User: The target is an FCD domain-containing protein from Corynebacterium. Where does this minibinder sit on it?

Target: MLEIYSVRTLLESQAVKLGIGQCDGVCVKELEEKLQQIQQALDAQDPAGFLDAEEAMLTCVFERAGNQTLMSFIRTLGARSHYYKMVGVKDVFEIGNVALLYDEAAQFVAGATTQDENMALDALNAHPRNEARISDNREIGGVSHGRLVL

Starting binder: LSKEEKEEAALEIFIILLENFDTLFPFDDDEDEDEMAEKFVKVLRKYLKKHGFSEEEIERFIDVLVELFKAMYELLRRRRR

Structure prediction before any mutation:
Amino acid sequence: MLEIYSVRTLLESQAVKLGIGQCDGVCVKELEEKLQQIQQALDAQDPAGFLDAEEAMLTCVFERAGNQTLMSFIRTLGARSHYYKMVGVKDVFEIGNVALLYDEAAQFVAGATTQDENMALDALNAHPRNEARISDNREIGGVSHGRLVL
Amino acid sequence: LSKEEKEEAALEIFIILLENFDTLFPFDDDEDEDEMAEKFVKVLRKYLKKHGFSEEEIERFIDVLVELFKAMYELLRRRRR
């Protein structure tokens, strides 16, 4: 069974595969700035600020793929998944395990900086698993989801 | 539909086809990735046309989505029982 997180992960993984080799010194500097913004949001316990900075950080690499249709799909799914991502991040903040969020972002930046595709992809894929795991714990009692009818 | 609404619809169609992959693409042989991708693209194009997408839009979306299908082809094979 595929969930929207699985499709989002596939789109973002493809964007990393295409873009990471094009990540120059400007891209690295931008990534480092976004990582600092992530730390600031975590320190301030600001889930919305964290999500904005994380998206901006990932976008630095995704744009290097040079494919506007791919970027449009990523933005579209990001907007649809925003609520669930916000719930998951808030749960991480309440548990007090925000170091996990920073470490994953730092690993992504390190992967992009050294052009280590697997390191970046491992970090990218860890975020959806953590968010989905936390959301599953909160969805006790069943929730129906709307689907486009073919 | 707006550009964003069309993109959402294309992705939903893609997801639905993948969720029903075993039913829609009965698979009993050792078809390779390219052959299965061609079958998937044919069905995807059909549903995109049915939902009012232009040929130009369809080609743009398929260019991206076929690569996603190929990327997850091994996962889809492993889920077949």

Reply: The site combines the target's helical residues V7, L10, L11, Q14, T69, L70, S72, F73, T76, L77 and R80 with its loop residues N67 and R147 to L150. All structures and binding changes here are computed, not measured. Each round is compared with the reference, the best design so far. Residues are the binder's unless marked as the target's.

User: What does E8D/E12K/E19K/R60Y do?

Reply: E8 rests on target T76 and R80, E12 salt-bridges that arginine, E19 grazes target L2, and R60 hydrogen-bonds to target T69. Predicted affinity falls, and no reliable pose emerges. Lysine at 12 may repel the arginine.

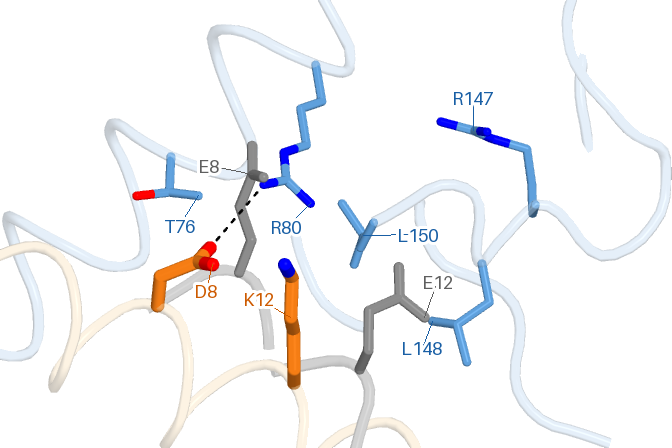
E12K and E8D near target T76, R80 and L148, with old side chains gray, new ones orange and target residues blue. Throughout, dashed lines are the polar contacts of just the one model drawn; a bond that most other predictions lack is treated as absent in the text.

User: And E7D/L68A?

Reply: E7, in helix 1, hydrogen-bonds to target S72 and T76; L68, in helix 3, packs against target L10 and L11. The predicted gain is large, making this the reference. D7 keeps the serine bond, while A68 only brushes the leucines. Shorter side chains may let the helices settle better, though neither swap is tested alone.

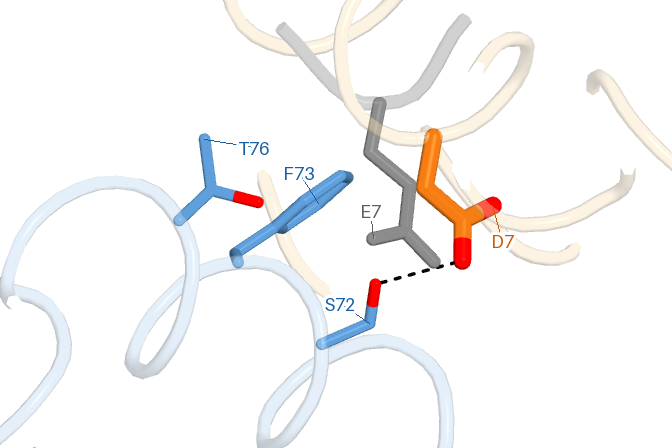
E7D beside target S72, F73 and T76.

User: What about L11V/I15W/R60K/L76I?

Reply: L11 nestles against target F73, T76 and L77. I15 skims target V7, R60 skims target T69, and L76 meets target M1. This is predicted to bind much worse, with no trustworthy pose. Valine may underfill the hydrophobic patch, or tryptophan crowd it.

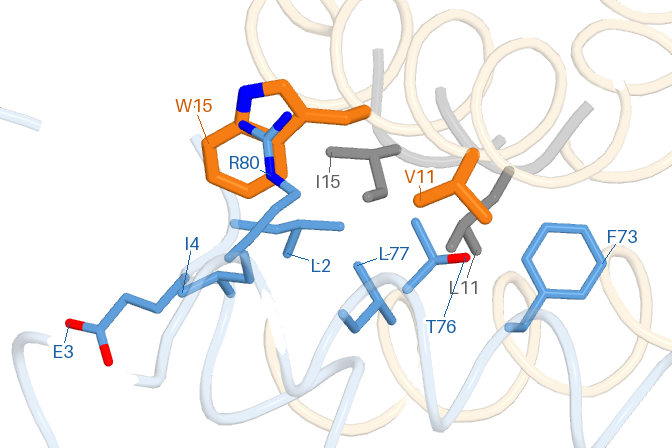
L11V and I15W near target F73, L77 and R80.

User: How does L11E/A68L fare?

Reply: L11 occupies that same patch, and A68 lightly touches target L10, L11 and Q14. Predicted affinity falls sharply, and placement is uncertain. The starting design docks with leucine at 68, so burying a charge at 11 is the likelier problem.

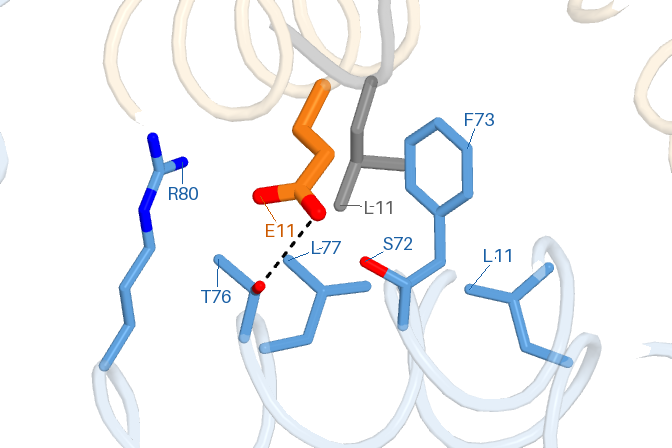
L11E among target F73, T76 and L77.

User: And D7S/F14L/L18K/R80H?

Reply: D7 bonds to target S72, F14 covers target V7, L18 meets target L2, and R80 grazes target M1. The predicted loss is large. Without a dependable pose, weakened packing along helix 1 is only one possible cause.

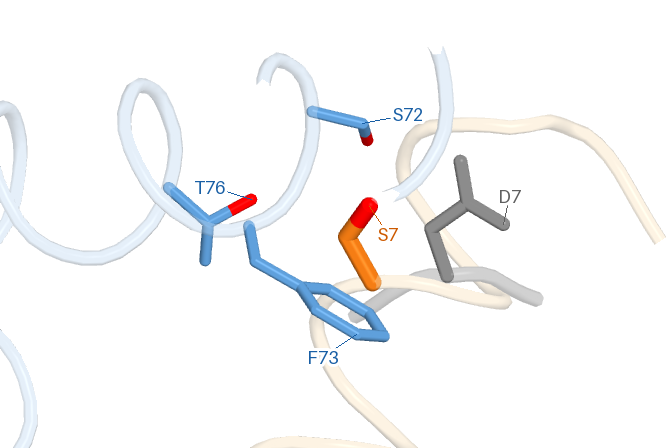
D7S, laid onto the reference pose, near target S72 and F73.

User: What happens with L1M/E8D/D63Q/L75K?

Reply: L1 and D63 have no lasting contacts, E8 leans on target T76, and L75 skims target L10. This is predicted to bind better and becomes the reference. D8 hydrogen-bonds to the threonine and K75 packs against target Y5; either could contribute.

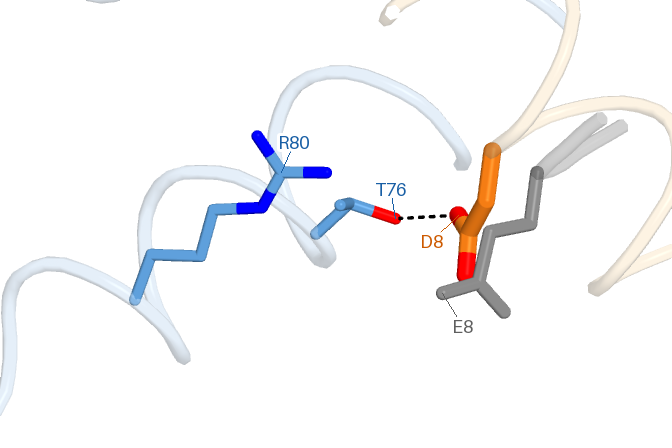
E8D beside target T76 and R80.

User: What about E12Y/K50I?

Reply: E12 salt-bridges target R80 and R138 and touches target L148; K50 brushes target L150. Predicted affinity falls. Y12 keeps the leucine contact but loses the bridges, and I50 makes no stable contact. Position 12 probably benefits from negative charge.

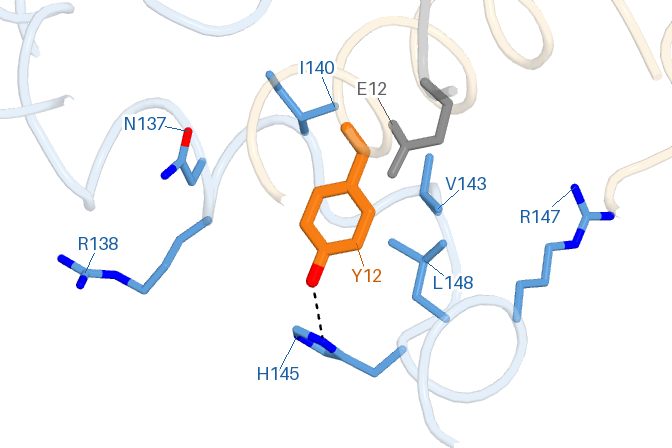
E12Y near target R138, R147 and L148.

User: And I15Y/Y47R/R60E/R78A?

Reply: I15 grazes target V7, Y47 in helix 2 covers target L150, R60 bonds to target T69, and R78 is uninvolved. The result is a predicted loss. Y15 gains packing against target V7 and G141, but losing the contact at 47 and the bond at 60 may outweigh that.

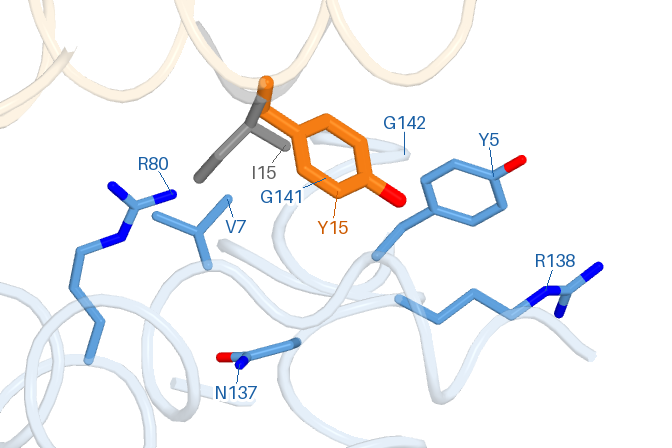
I15Y near target V7, R80 and G141.

User: How about E19I/E67F?

Reply: E19 salt-bridges target R138, and E67 skims target Q14. Predicted affinity falls steeply. The binder shifts, I19 meets target E3, and F67 gains nothing. The backbone hydrogen bond between V64 and target Q14 also goes, so the damage may reflect the altered pose.

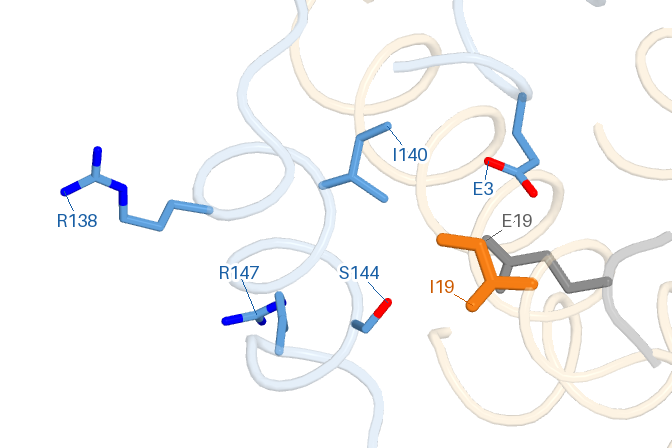
E19I near target E3 and R138.

User: What does K3R/L11F do?

Reply: K3 hydrogen-bonds to target Q68, and L11 sits against target F73, T76 and L77. The variant is predicted to bind far worse and has no convincing pose. Smaller, charged and aromatic replacements at 11 all accompany large predicted losses, suggesting a close fit for leucine, though each comes with other swaps.

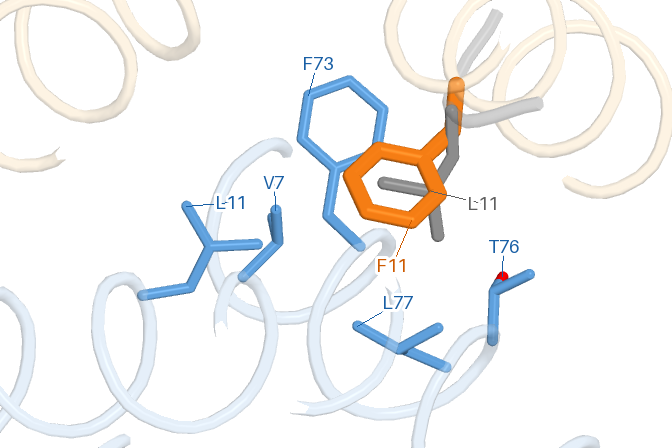
L11F among target F73, T76 and L77.

User: And K50F/M72I?

Reply: K50 brushes target L150, while M72 lies against target L10. A large predicted loss follows. F50 finds no partner, I72 keeps its contact, and V64 loses its backbone bond. These changes don't readily explain so large a drop.

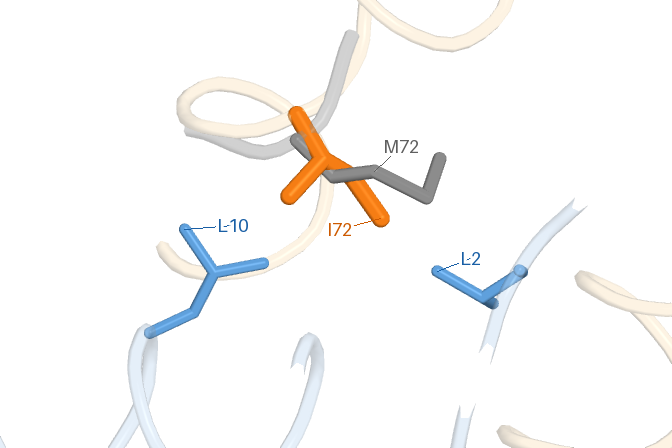
M72I beside target L2 and L10.

User: What about E19K/R81Q?

Reply: E19 pairs with target R138; R81 has no regular partner. This is predicted to bind worse. K19 only grazes target R138 and I140, and V64 again loses its backbone bond. Either lost interaction might matter.

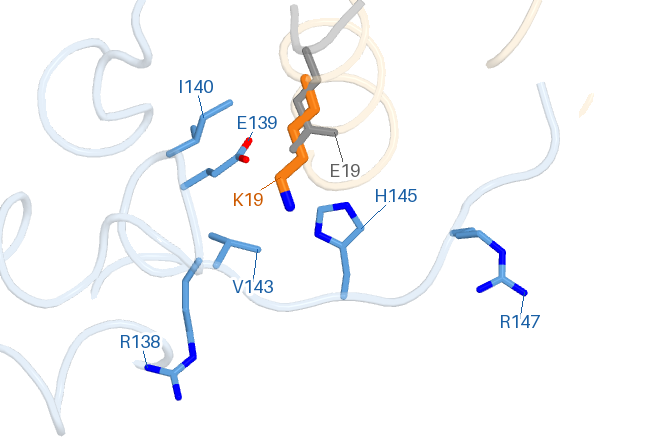
E19K near target R138 and I140.

User: And I16D/E19K?

Reply: I16 packs against target L148, and E19 has that same salt bridge. Predicted affinity is about unchanged, so the reference stays. Neither new residue holds a contact, which suggests the bridge at 19 is dispensable and weakens it as an explanation for earlier losses.

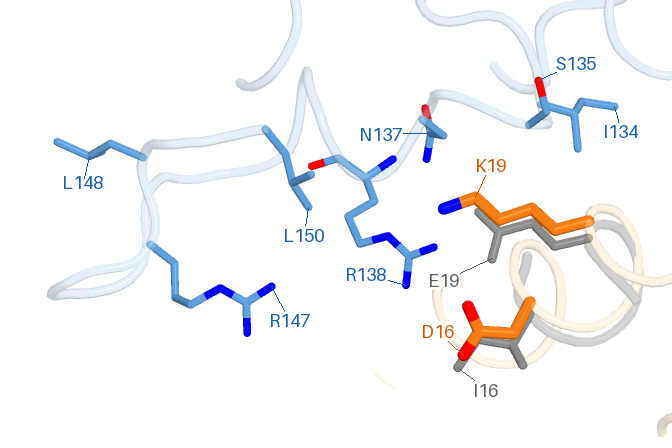
E19K and I16D near target R138, L148 and L150.

User: How does Y47R/H51E/R60E/R79A fare?

Reply: Y47 covers target L150, H51 has no consistent contact, R60 bonds to target T69, and R79 meets target I4. Predicted affinity falls substantially. The pose moves, R47 and A79 lose contact, and E60 scarcely reaches the threonine. Both variants containing Y47R/R60E suffer, hinting that at least one of those original residues helps.

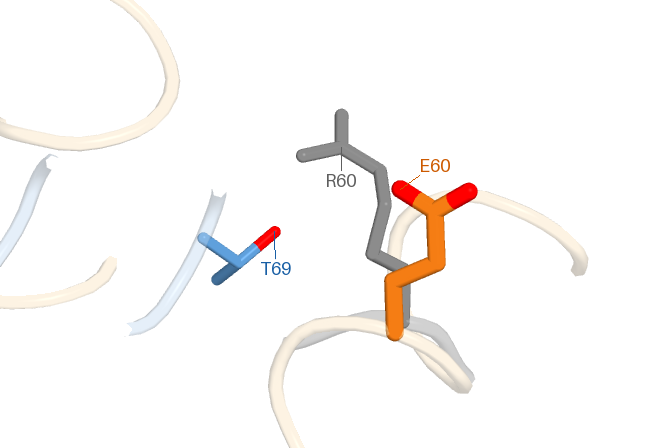
R60E beside target T69.

User: What about A71F/R79G?

Reply: A71 skims target L10, and R79 rests on target I4. It is predicted to bind worse. F71 packs against the leucine, but G79 loses its contact, and glycine may also loosen helix 3.

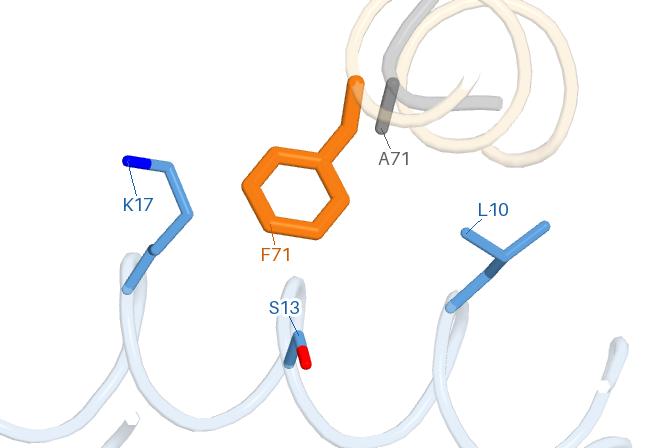
A71F near target L10, S13 and K17.

User: And E12W/L65W/A68L/K75W?

Reply: E12 bridges target R80 and R138, L65 meets target F73, A68 brushes target L10, and K75 touches target Y5. The predicted loss is large, with no credible pose. So much added bulk may crowd the interface, and the acid at 12 is gone.

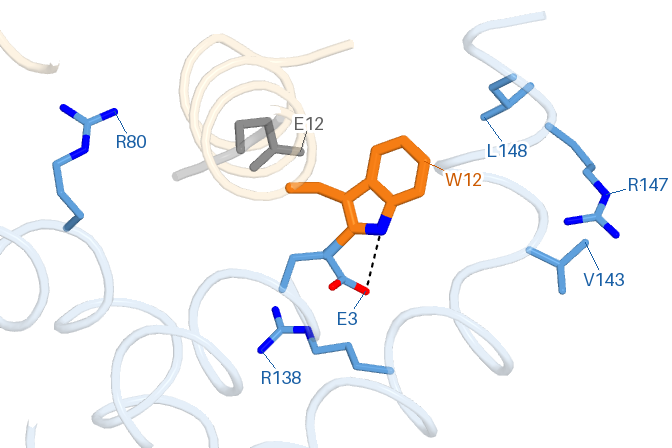
E12W near target R80, R138 and L148.

User: What does F61M/M72F do?

Reply: F61 packs against target T69 and F73, and M72 against target L10. Predicted affinity rises, and this becomes the reference. M61 keeps the phenylalanine contact, while F72 only grazes the leucine. Elsewhere, K3 bonds to target S72, D8 trades its threonine bond for a salt bridge with target R80, and A10 reaches target F73. The pair may help indirectly by reseating helix 1.

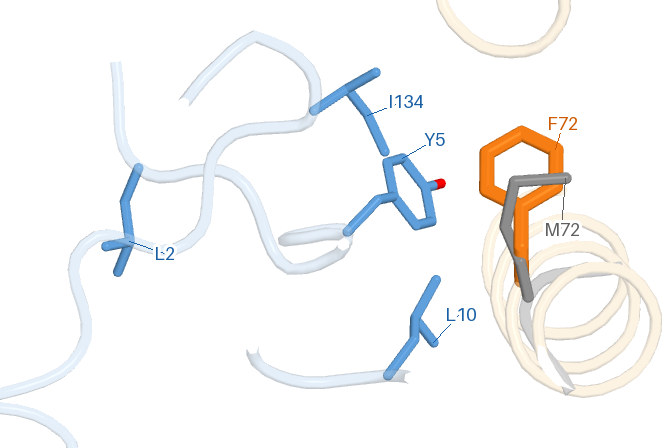
M72F near target L2, Y5 and L10.

User: How about L17R/F72W/L76D/R79Y?

Reply: L17 skims target L150, F72 skims target L10, and L76 and R79 now lack stable contacts. Predicted affinity falls. W72 packs against its leucine, but K3's bond disappears, and E12 and I13 let go of target L148 and L150, respectively. Helix 1 may be less well seated.

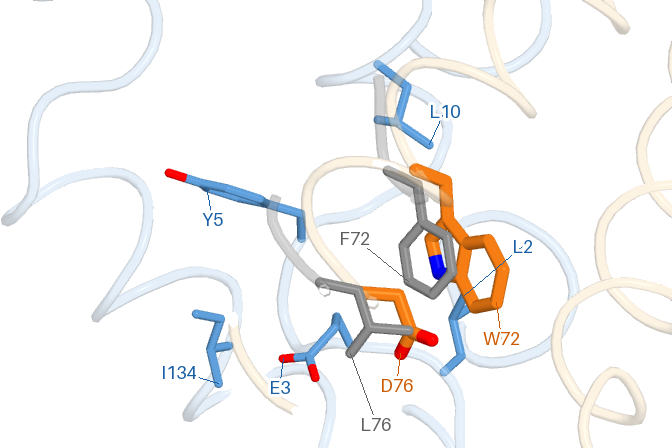
F72W and L76D near target L2, Y5 and L10.

User: And E19K/E56A?

Reply: Neither E19 nor E56 has a persistent contact in this reference. Predicted binding stays about level. K19 merely brushes target S144 and A56 stays clear, consistent with peripheral positions.

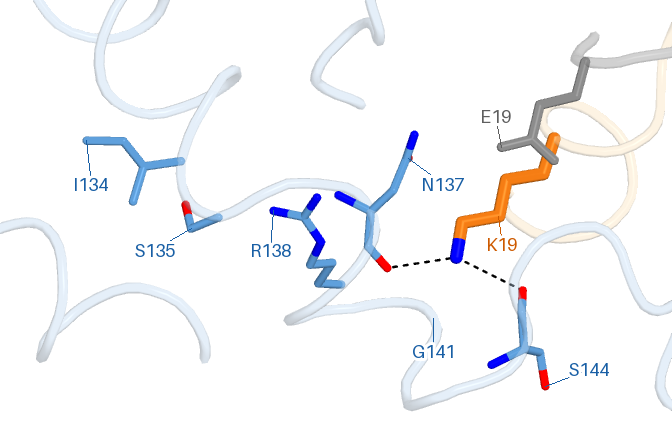
E19K near target R138 and S144.

User: Which design comes out best?

Reply: The one carrying E7D/L68A, L1M/E8D/D63Q/L75K and F61M/M72F. It is predicted to bind far better than the start, with a confidently modelled interface.

Final binder: MSKEEKDDAALEIFIILLENFDTLFPFDDDEDEDEMAEKFVKVLRKYLKKHGFSEEEIERMIQVLVEAFKAFYEKLRRRRR

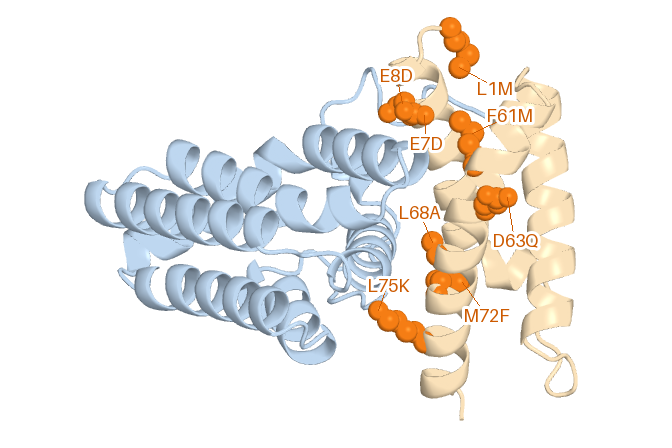
The final complex, with the target pale blue, the binder pale orange and changed side chains as orange spheres.

User: So what does this target want from a binder?

Reply: The predictions favor a hydrophobic center around target F73, built from leucine at 11, supported by A10, M61, V64 and L65. F14 and I15 cover target V7, while I13 and Y47 hold the leucine-bearing tail. Around these, they favor aspartate at 7 bonding to target S72, and acids at 8 and 12 facing target R80. The best design also keeps position 68 small.

They argue against replacing L11, removing the charge at 12, combining Y47R with R60E, or adding several bulky residues together. Position 19 can tolerate lysine in some combinations. Because swaps come in groups, these preferences remain inferences for any single position.